# Fitting a minibinder to a Massilia phasin domain

The target is a phasin domain-containing protein from Massilia: MSAATNAVPAEDIRPIHHPFSWVPNAKTDDVNAHFAALTFDVCNGVQTYLELVQSTDMALQANSLGSDVDPLLSRVDREQLLLLATAAVQMLGKQAFERADDLDNQARKATAMKKGAAR

The starting design is a 66-residue minibinder: DEERRFLLYVAGAIRGYASRYYPPDSPEMREARRLVDEIFREGSIDAAKKALRYLIRLIRERFARR

Where do they meet? The binder lays helices 1 and 3 against a largely helical surface. Helix 1 follows the target from V76 and D77, past L84 and A87, to M91 and K94. Helix 3 crosses target D41, T48, L52 and L72.

All structures and binding changes here come from a computational model's assessment of predicted interfaces, not from measurement. Each mutant is built on and compared with the reference, the best design so far. Replacements always refer to the binder.

## 1. Y21H + F63L

Binder Y21, in helix 1, rests against target D77 and hydrogen-bonds to it, while F63, in helix 3, contacts target L72. Would one expect Y21H + F63L to bind less well than the starting design?

No, better binding is predicted, and this mutant becomes the reference. H21 keeps the hydrogen bond without the packing, and L63 still meets L72. Smaller side chains apparently suffice, though neither replacement can be credited alone.

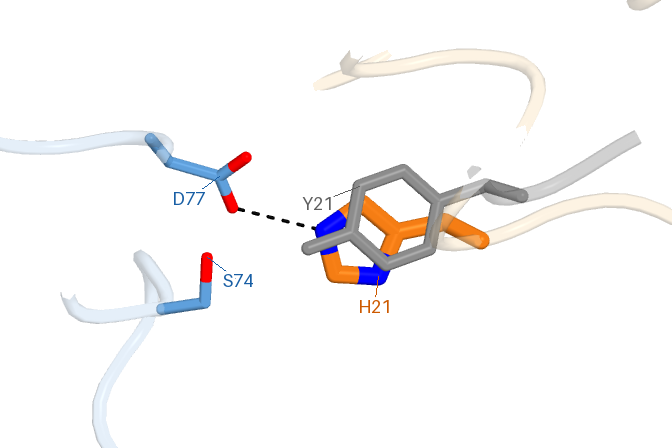
Y21H beside target S74 and D77, with the old side chain gray, the new one orange and target residues blue. The close-ups each come from a single predicted structure, whose polar contacts are dashed; the text goes by what most predictions agree on, which may be fewer bonds.

## 2. Y9F + L63V

Binder Y9, in helix 1, lies against target L83 and A87, and L63 against target L72. Would dropping Y9F + L63V mean missing a better binder?

No, predicted binding falls sharply, and the model finds no reliable placement. Losing the tyrosine hydroxyl may matter, or valine, which is shorter and less suited to helices, may fail to reach L72.

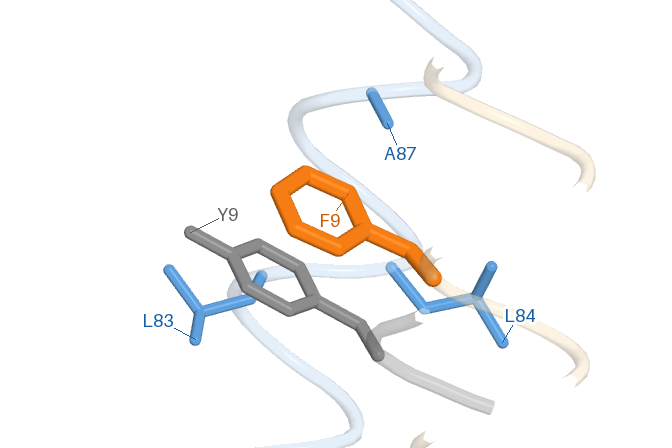
Y9F with target L83, L84 and A87.

## 3. K49R + R57E

In helix 3, binder K49 forms a salt bridge with target D41, while R57 has no lasting contact. Is K49R + R57E an upgrade or a downgrade?

Neither: it is a sideways move in predicted binding, and the reference stays. R49 keeps the bridge and leans on target A37 and L38, while E57 stays off the interface. Preserving the positive charge near D41 may explain why little changes.

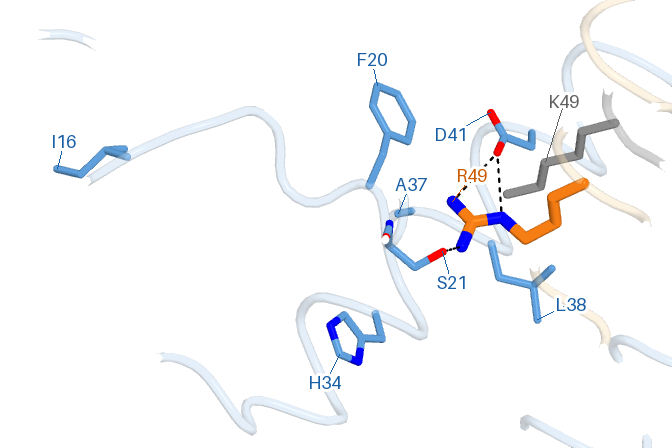
K49R among target residues including A37, L38 and D41.

## 4. I56K + I59V

In helix 3, binder I56 contacts target T48 and Y49, and I59 meets target L52, L72 and L73. How does I56K + I59V fare against the reference?

It fares far worse in the prediction, with no dependable pose. Adding a charge and shortening a side chain could each disrupt this largely nonpolar contact.

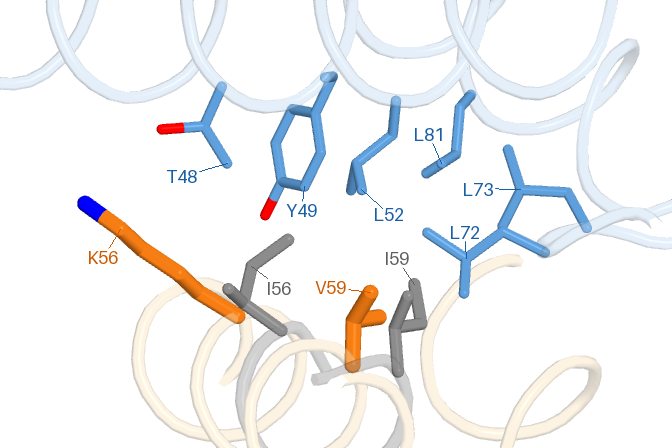
I56K and I59V near target T48, Y49, L52, L72, L73 and L81.

## 5. G16H

Binder G16, in helix 1, makes no consistent contact with the target. Does G16H compromise binding?

Yes, predicted binding is severely compromised, and the placement becomes uncertain. Histidine adds a ring where there was no side chain, but the contacts do not explain the loss.

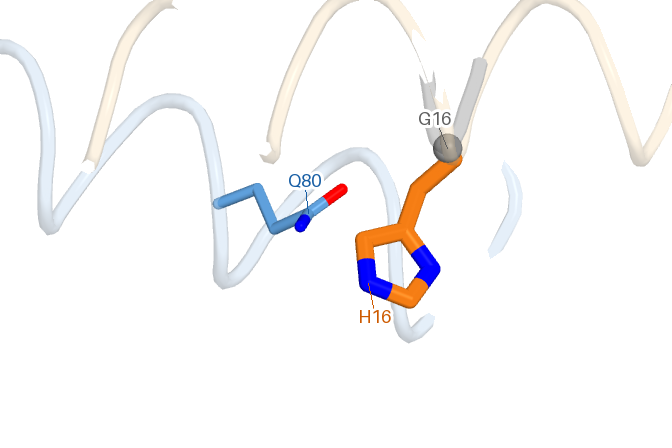
G16H near target Q80, with the mutant laid onto the reference's pose.

## 6. G16Q + H21Y + R66Q

Binder G16 has no regular partner, H21 hydrogen-bonds to target D77, and the terminal R66 lies against target D70, bonding to its backbone. How would G16Q + H21Y + R66Q change the interaction?

It is predicted to weaken it greatly, leaving no trustworthy pose. Removing a positive charge beside acidic D70 may contribute, but the other replacements could equally be responsible.

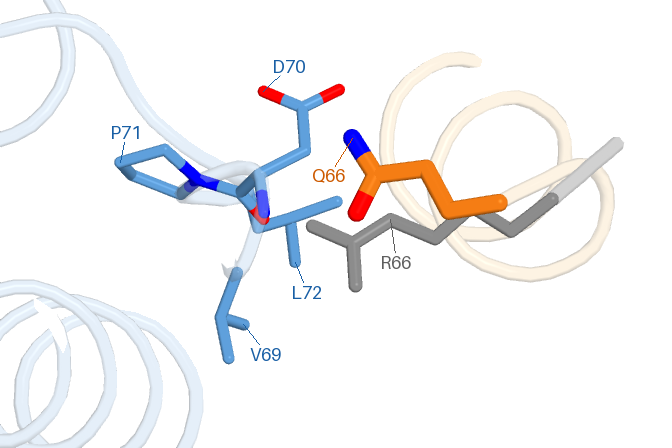
R66Q near target V69, D70, P71 and L72, with the mutant laid onto the reference's pose.

## 7. E2W

Early in helix 1, binder E2 contacts target Q90 and M91 and forms a salt bridge with K94. Is E2W expected to bind less well than the reference?

Yes, weaker binding is predicted. W2 touches only Q90, and a new contact between binder K50 and target H17 does not compensate. The likely cost is the lost charge pair, which tryptophan cannot supply.

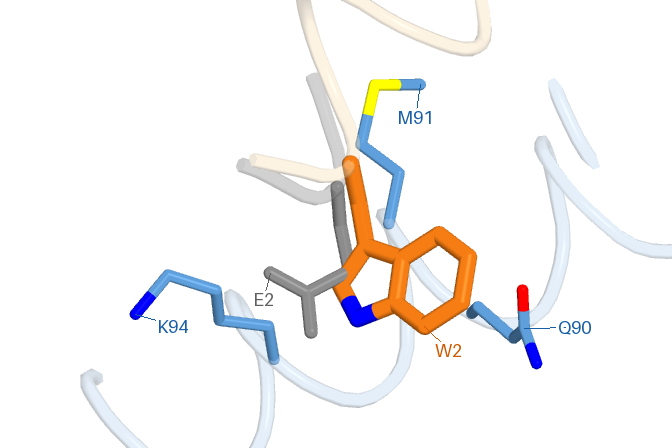
E2W with target Q90, M91 and K94.

## 8. R53M + L55I

In helix 3, binder R53 rests on target I16 and H17, while L55 grazes target L81 and L84. Would setting R53M + L55I aside mean losing a better binder?

No, predicted binding declines. Both new residues keep the same partners. Binder R66 gains a salt bridge with target D70, and Y9 loses target L83. These small changes offer no clear explanation.

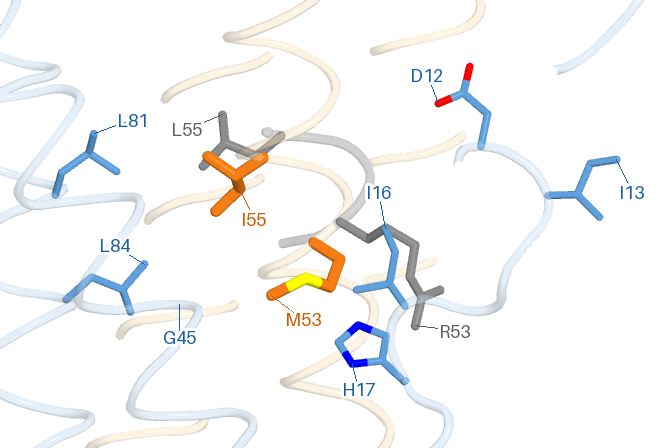
R53M and L55I among target residues including I16, H17, L81 and L84.

## 9. R20Q

Binder R20, in helix 1, touches target V76, forms a salt bridge with D77 and hydrogen-bonds to Q80. Is R20Q a step up or down?

It is a large step down in predicted binding, with no convincing pose. Glutamine can hydrogen-bond but is shorter and neutral, suggesting that arginine's reach and charge matter beside D77.

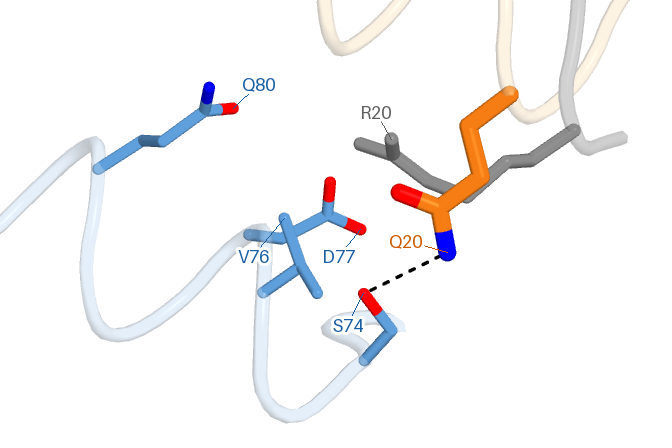
R20Q with target S74, V76, D77 and Q80.

## 10. E3D + I45A + I59K

Binder E3 and I45 meet target M91 from helices 1 and 3, and I59 contacts target L52, L72 and L73. How does E3D + I45A + I59K compare with the reference?

It does far worse in the model, which cannot place it reliably. Shorter side chains may uncover M91, and lysine brings a charge among leucines. The effects cannot be separated.

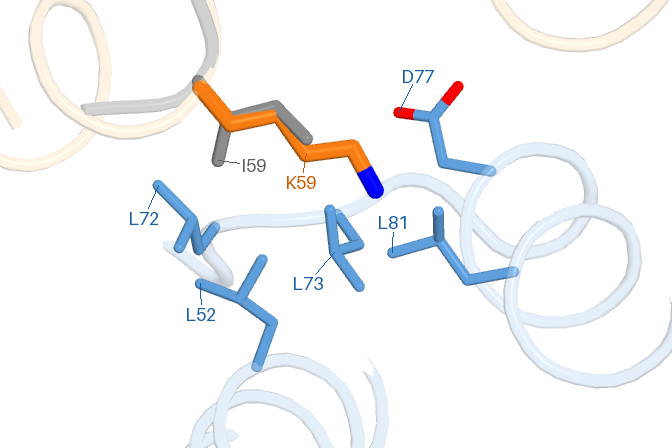
I59K near target L52, L72, L73, D77 and L81, with the mutant laid onto the reference's pose.

## 11. E3N + F6L

Binder E3 touches target M91, and F6, a turn along helix 1, covers target A87, A88 and M91. Does E3N + F6L harm binding?

Yes, the predicted harm is large, and no secure pose emerges. Leucine may fill the space over the small alanines less well than a ring, though asparagine's weak preference for helices could also contribute.

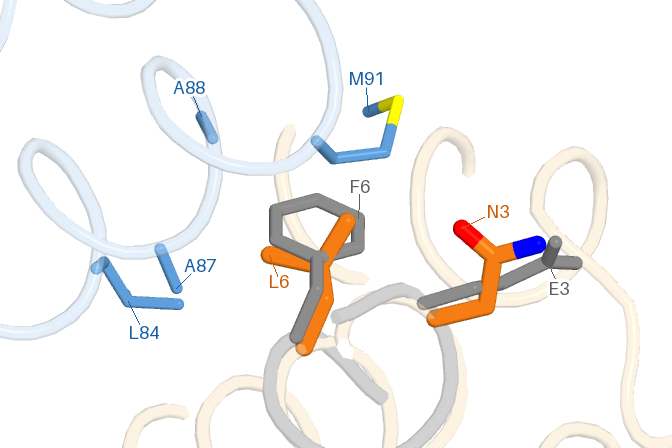
E3N and F6L near target L84, A87, A88 and M91.

## 12. V10W + R20F

Binder V10, in helix 1, contacts target L84, while R20 engages target V76, D77 and Q80. What would V10W + R20F do to the interaction?

It would greatly weaken it, according to the model, and the pose is unresolved. Tryptophan may crowd L84, and phenylalanine, like glutamine earlier, cannot form the salt bridge to D77.

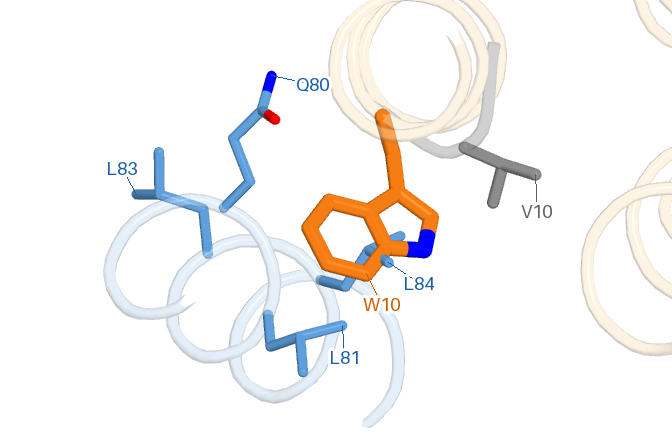
V10W near target Q80, L81, L83 and L84, with the mutant laid onto the reference's pose.

## 13. G16H + Y17F + K49A

Binder G16 lacks a stable contact, Y17 leans on target D77, and K49 pairs with target D41. Should one expect G16H + Y17F + K49A to bind less well?

No, better binding is expected, and this becomes the reference. The pose shifts: H16 hydrogen-bonds to D77 and rests on target Q80, F17 has no persistent partner, and A49 only brushes target L38 and D41. Binder I45 gains L38, while R20 and H21 lose their hydrogen bonds to Q80 and D77, respectively.

G16H alone was strongly unfavorable, so the accompanying replacements may permit a pose that accommodates histidine.

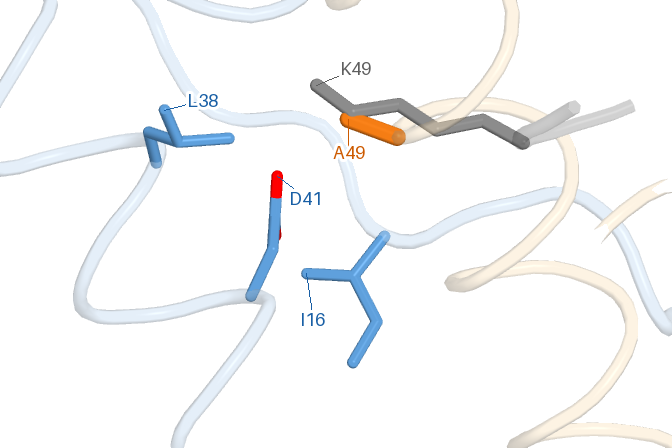
K49A with target I16, L38 and D41.

## 14. K50S + R57D + L58W

In helix 3, binder K50 and L58 have no regular target partners, and R57 skims target D12 and I16. Would discarding K50S + R57D + L58W forfeit a better binder?

No, predicted binding drops. S50 grazes target H18, P19 and D41, while D57 and W58 remain unengaged. The pose moves, and although some contacts form, binder F6 loses target L84, R53 loses D41 and I56 loses N44. The cost may therefore be indirect.

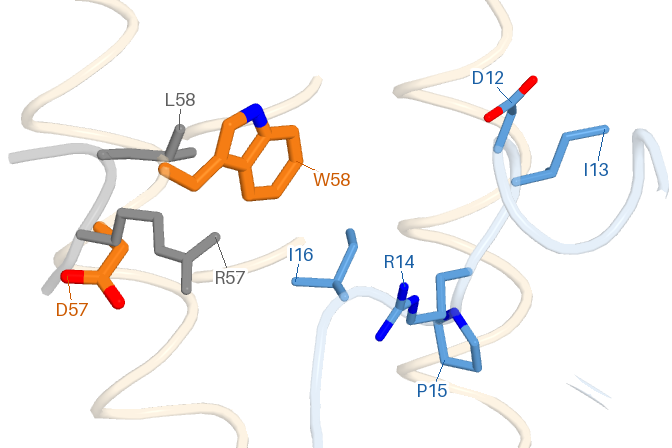
R57D and L58W near target D12, I13, R14, P15 and I16.

## 15. I59M

Binder I59 now sits against target T48 and L52. Is I59M an upgrade or a downgrade?

It is a large predicted upgrade and becomes the reference. M59 keeps both partners and also reaches target L81. Binder F17 settles against target D77 and L81, and H21 regains its bond to D77, though I56, L63 and R66 give up contacts. Methionine's longer, flexible, nonpolar chain probably fills this recess better than branched isoleucine.

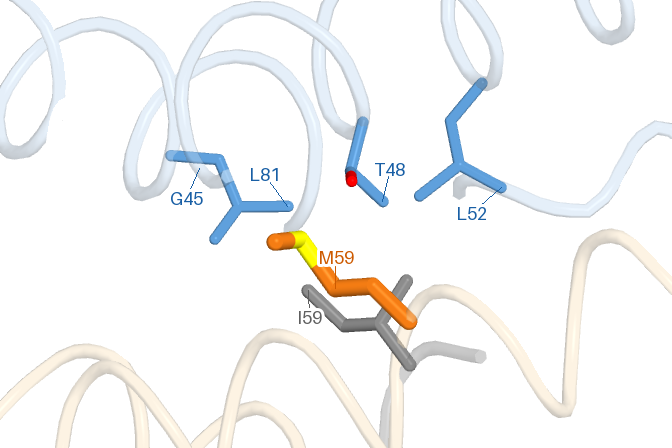
I59M with target G45, T48, L52 and L81.

## 16. A49K

Binder A49 lies in light contact with target L38 and D41. How does A49K fare against the reference?

It fares far worse in the prediction. K49 touches L38 without restoring the bridge to D41, and binder I45 loses target L38 and M91. Lysine and arginine were both accommodated earlier, so it is probably the shifted pose that favors a small residue.

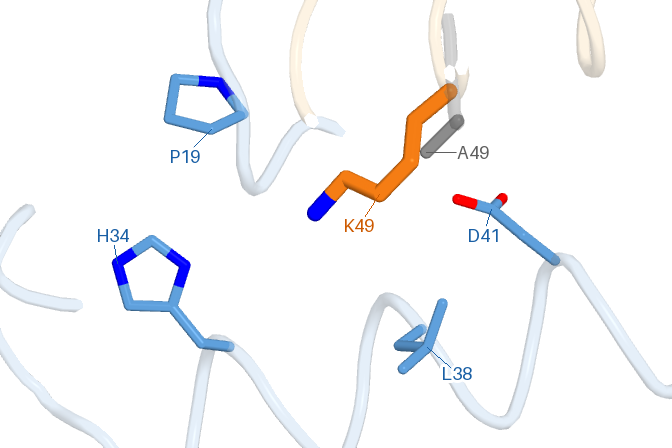
A49K with target P19, H34, L38 and D41.

## 17. D46L + I56L

In helix 3, binder D46 hydrogen-bonds to target H34, and I56 lies over target N44 and G45. Does D46L + I56L compromise binding?

Yes, predicted binding suffers. L46 trades the hydrogen bond for contact with target P19 and F20, L56 meets N44 and T48, and binder M59 exchanges target L81 for Y49. Either the lost bond or the altered packing could account for it.

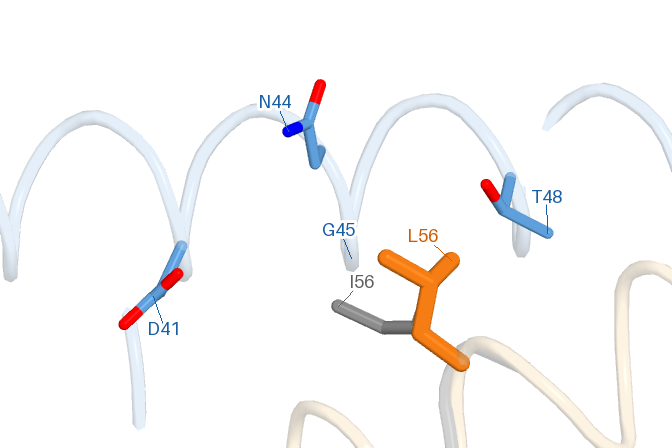
I56L with target D41, N44, G45 and T48.

## 18. F17Y + A49L + M59I

Binder F17 contacts target D77 and L81, A49 brushes target L38 and D41, and M59 spans target T48, L52 and L81. How would F17Y + A49L + M59I change the interaction?

It is predicted to weaken it greatly. In a shifted pose, Y17 keeps only D77, L49 presses on D41, and I59 keeps only L81. Binder I45 again loses L38. This fits the earlier preferences for methionine at 59 and a small residue at 49, without isolating either.

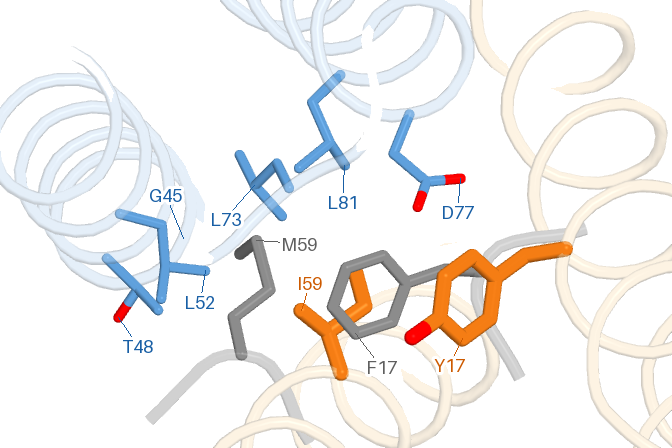
F17Y and M59I near target G45, T48, L52, L73, D77 and L81.

## What does this target want from a binder?

The best design is mutant 15, carrying G16H + Y17F + Y21H + K49A + I59M + F63L. Its modelled interface is confident, and its predicted binding is far better than the start's.

Its sequence is: DEERRFLLYVAGAIRHFASRHYPPDSPEMREARRLVDEIFREGSIDAAAKALRYLIRLMRERLARR

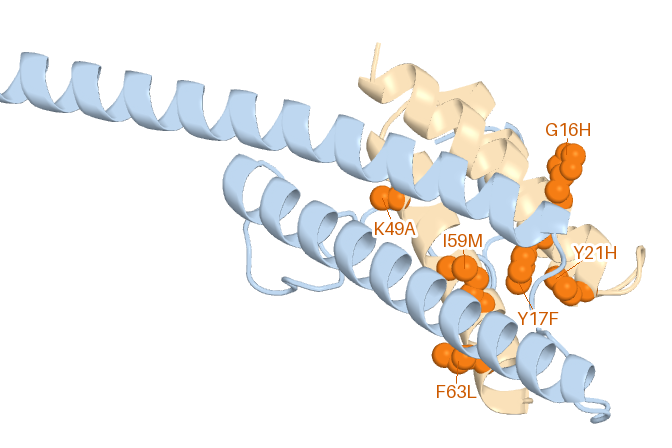
The final complex, with the target pale blue, the binder pale orange and side chains that differ from the start shown as orange spheres.

The predictions favor a nonpolar core. Binder F6, Y9, V10 and A13 cover the target's stretch from L83 to M91, and I45 joins target L38 and M91. The clearest single gain is a long, flexible, nonpolar residue at 59, where methionine spans target T48, L52 and L81, with binder F17 also against L81.

Around that core, they favor complementary polar groups, especially an acid at binder position 2 for target K94 and arginine at 20 for target D77. Binder H16 and H21 hydrogen-bond to target Q80 and D77, although H16 helps only as part of a combination. Binder D46 bonds to target H34, and R53, R60 and R62 pair with target D41, E51 and D70, respectively, but none of these is tested alone.

The predictions argue against removing the charge at binder positions 2 or 20 and, in the final pose, against a large side chain at 49. More tentatively, since those replacements come in groups, they disfavor lysine at 56 or 59, a smaller residue at 6 and a bulky one at 10.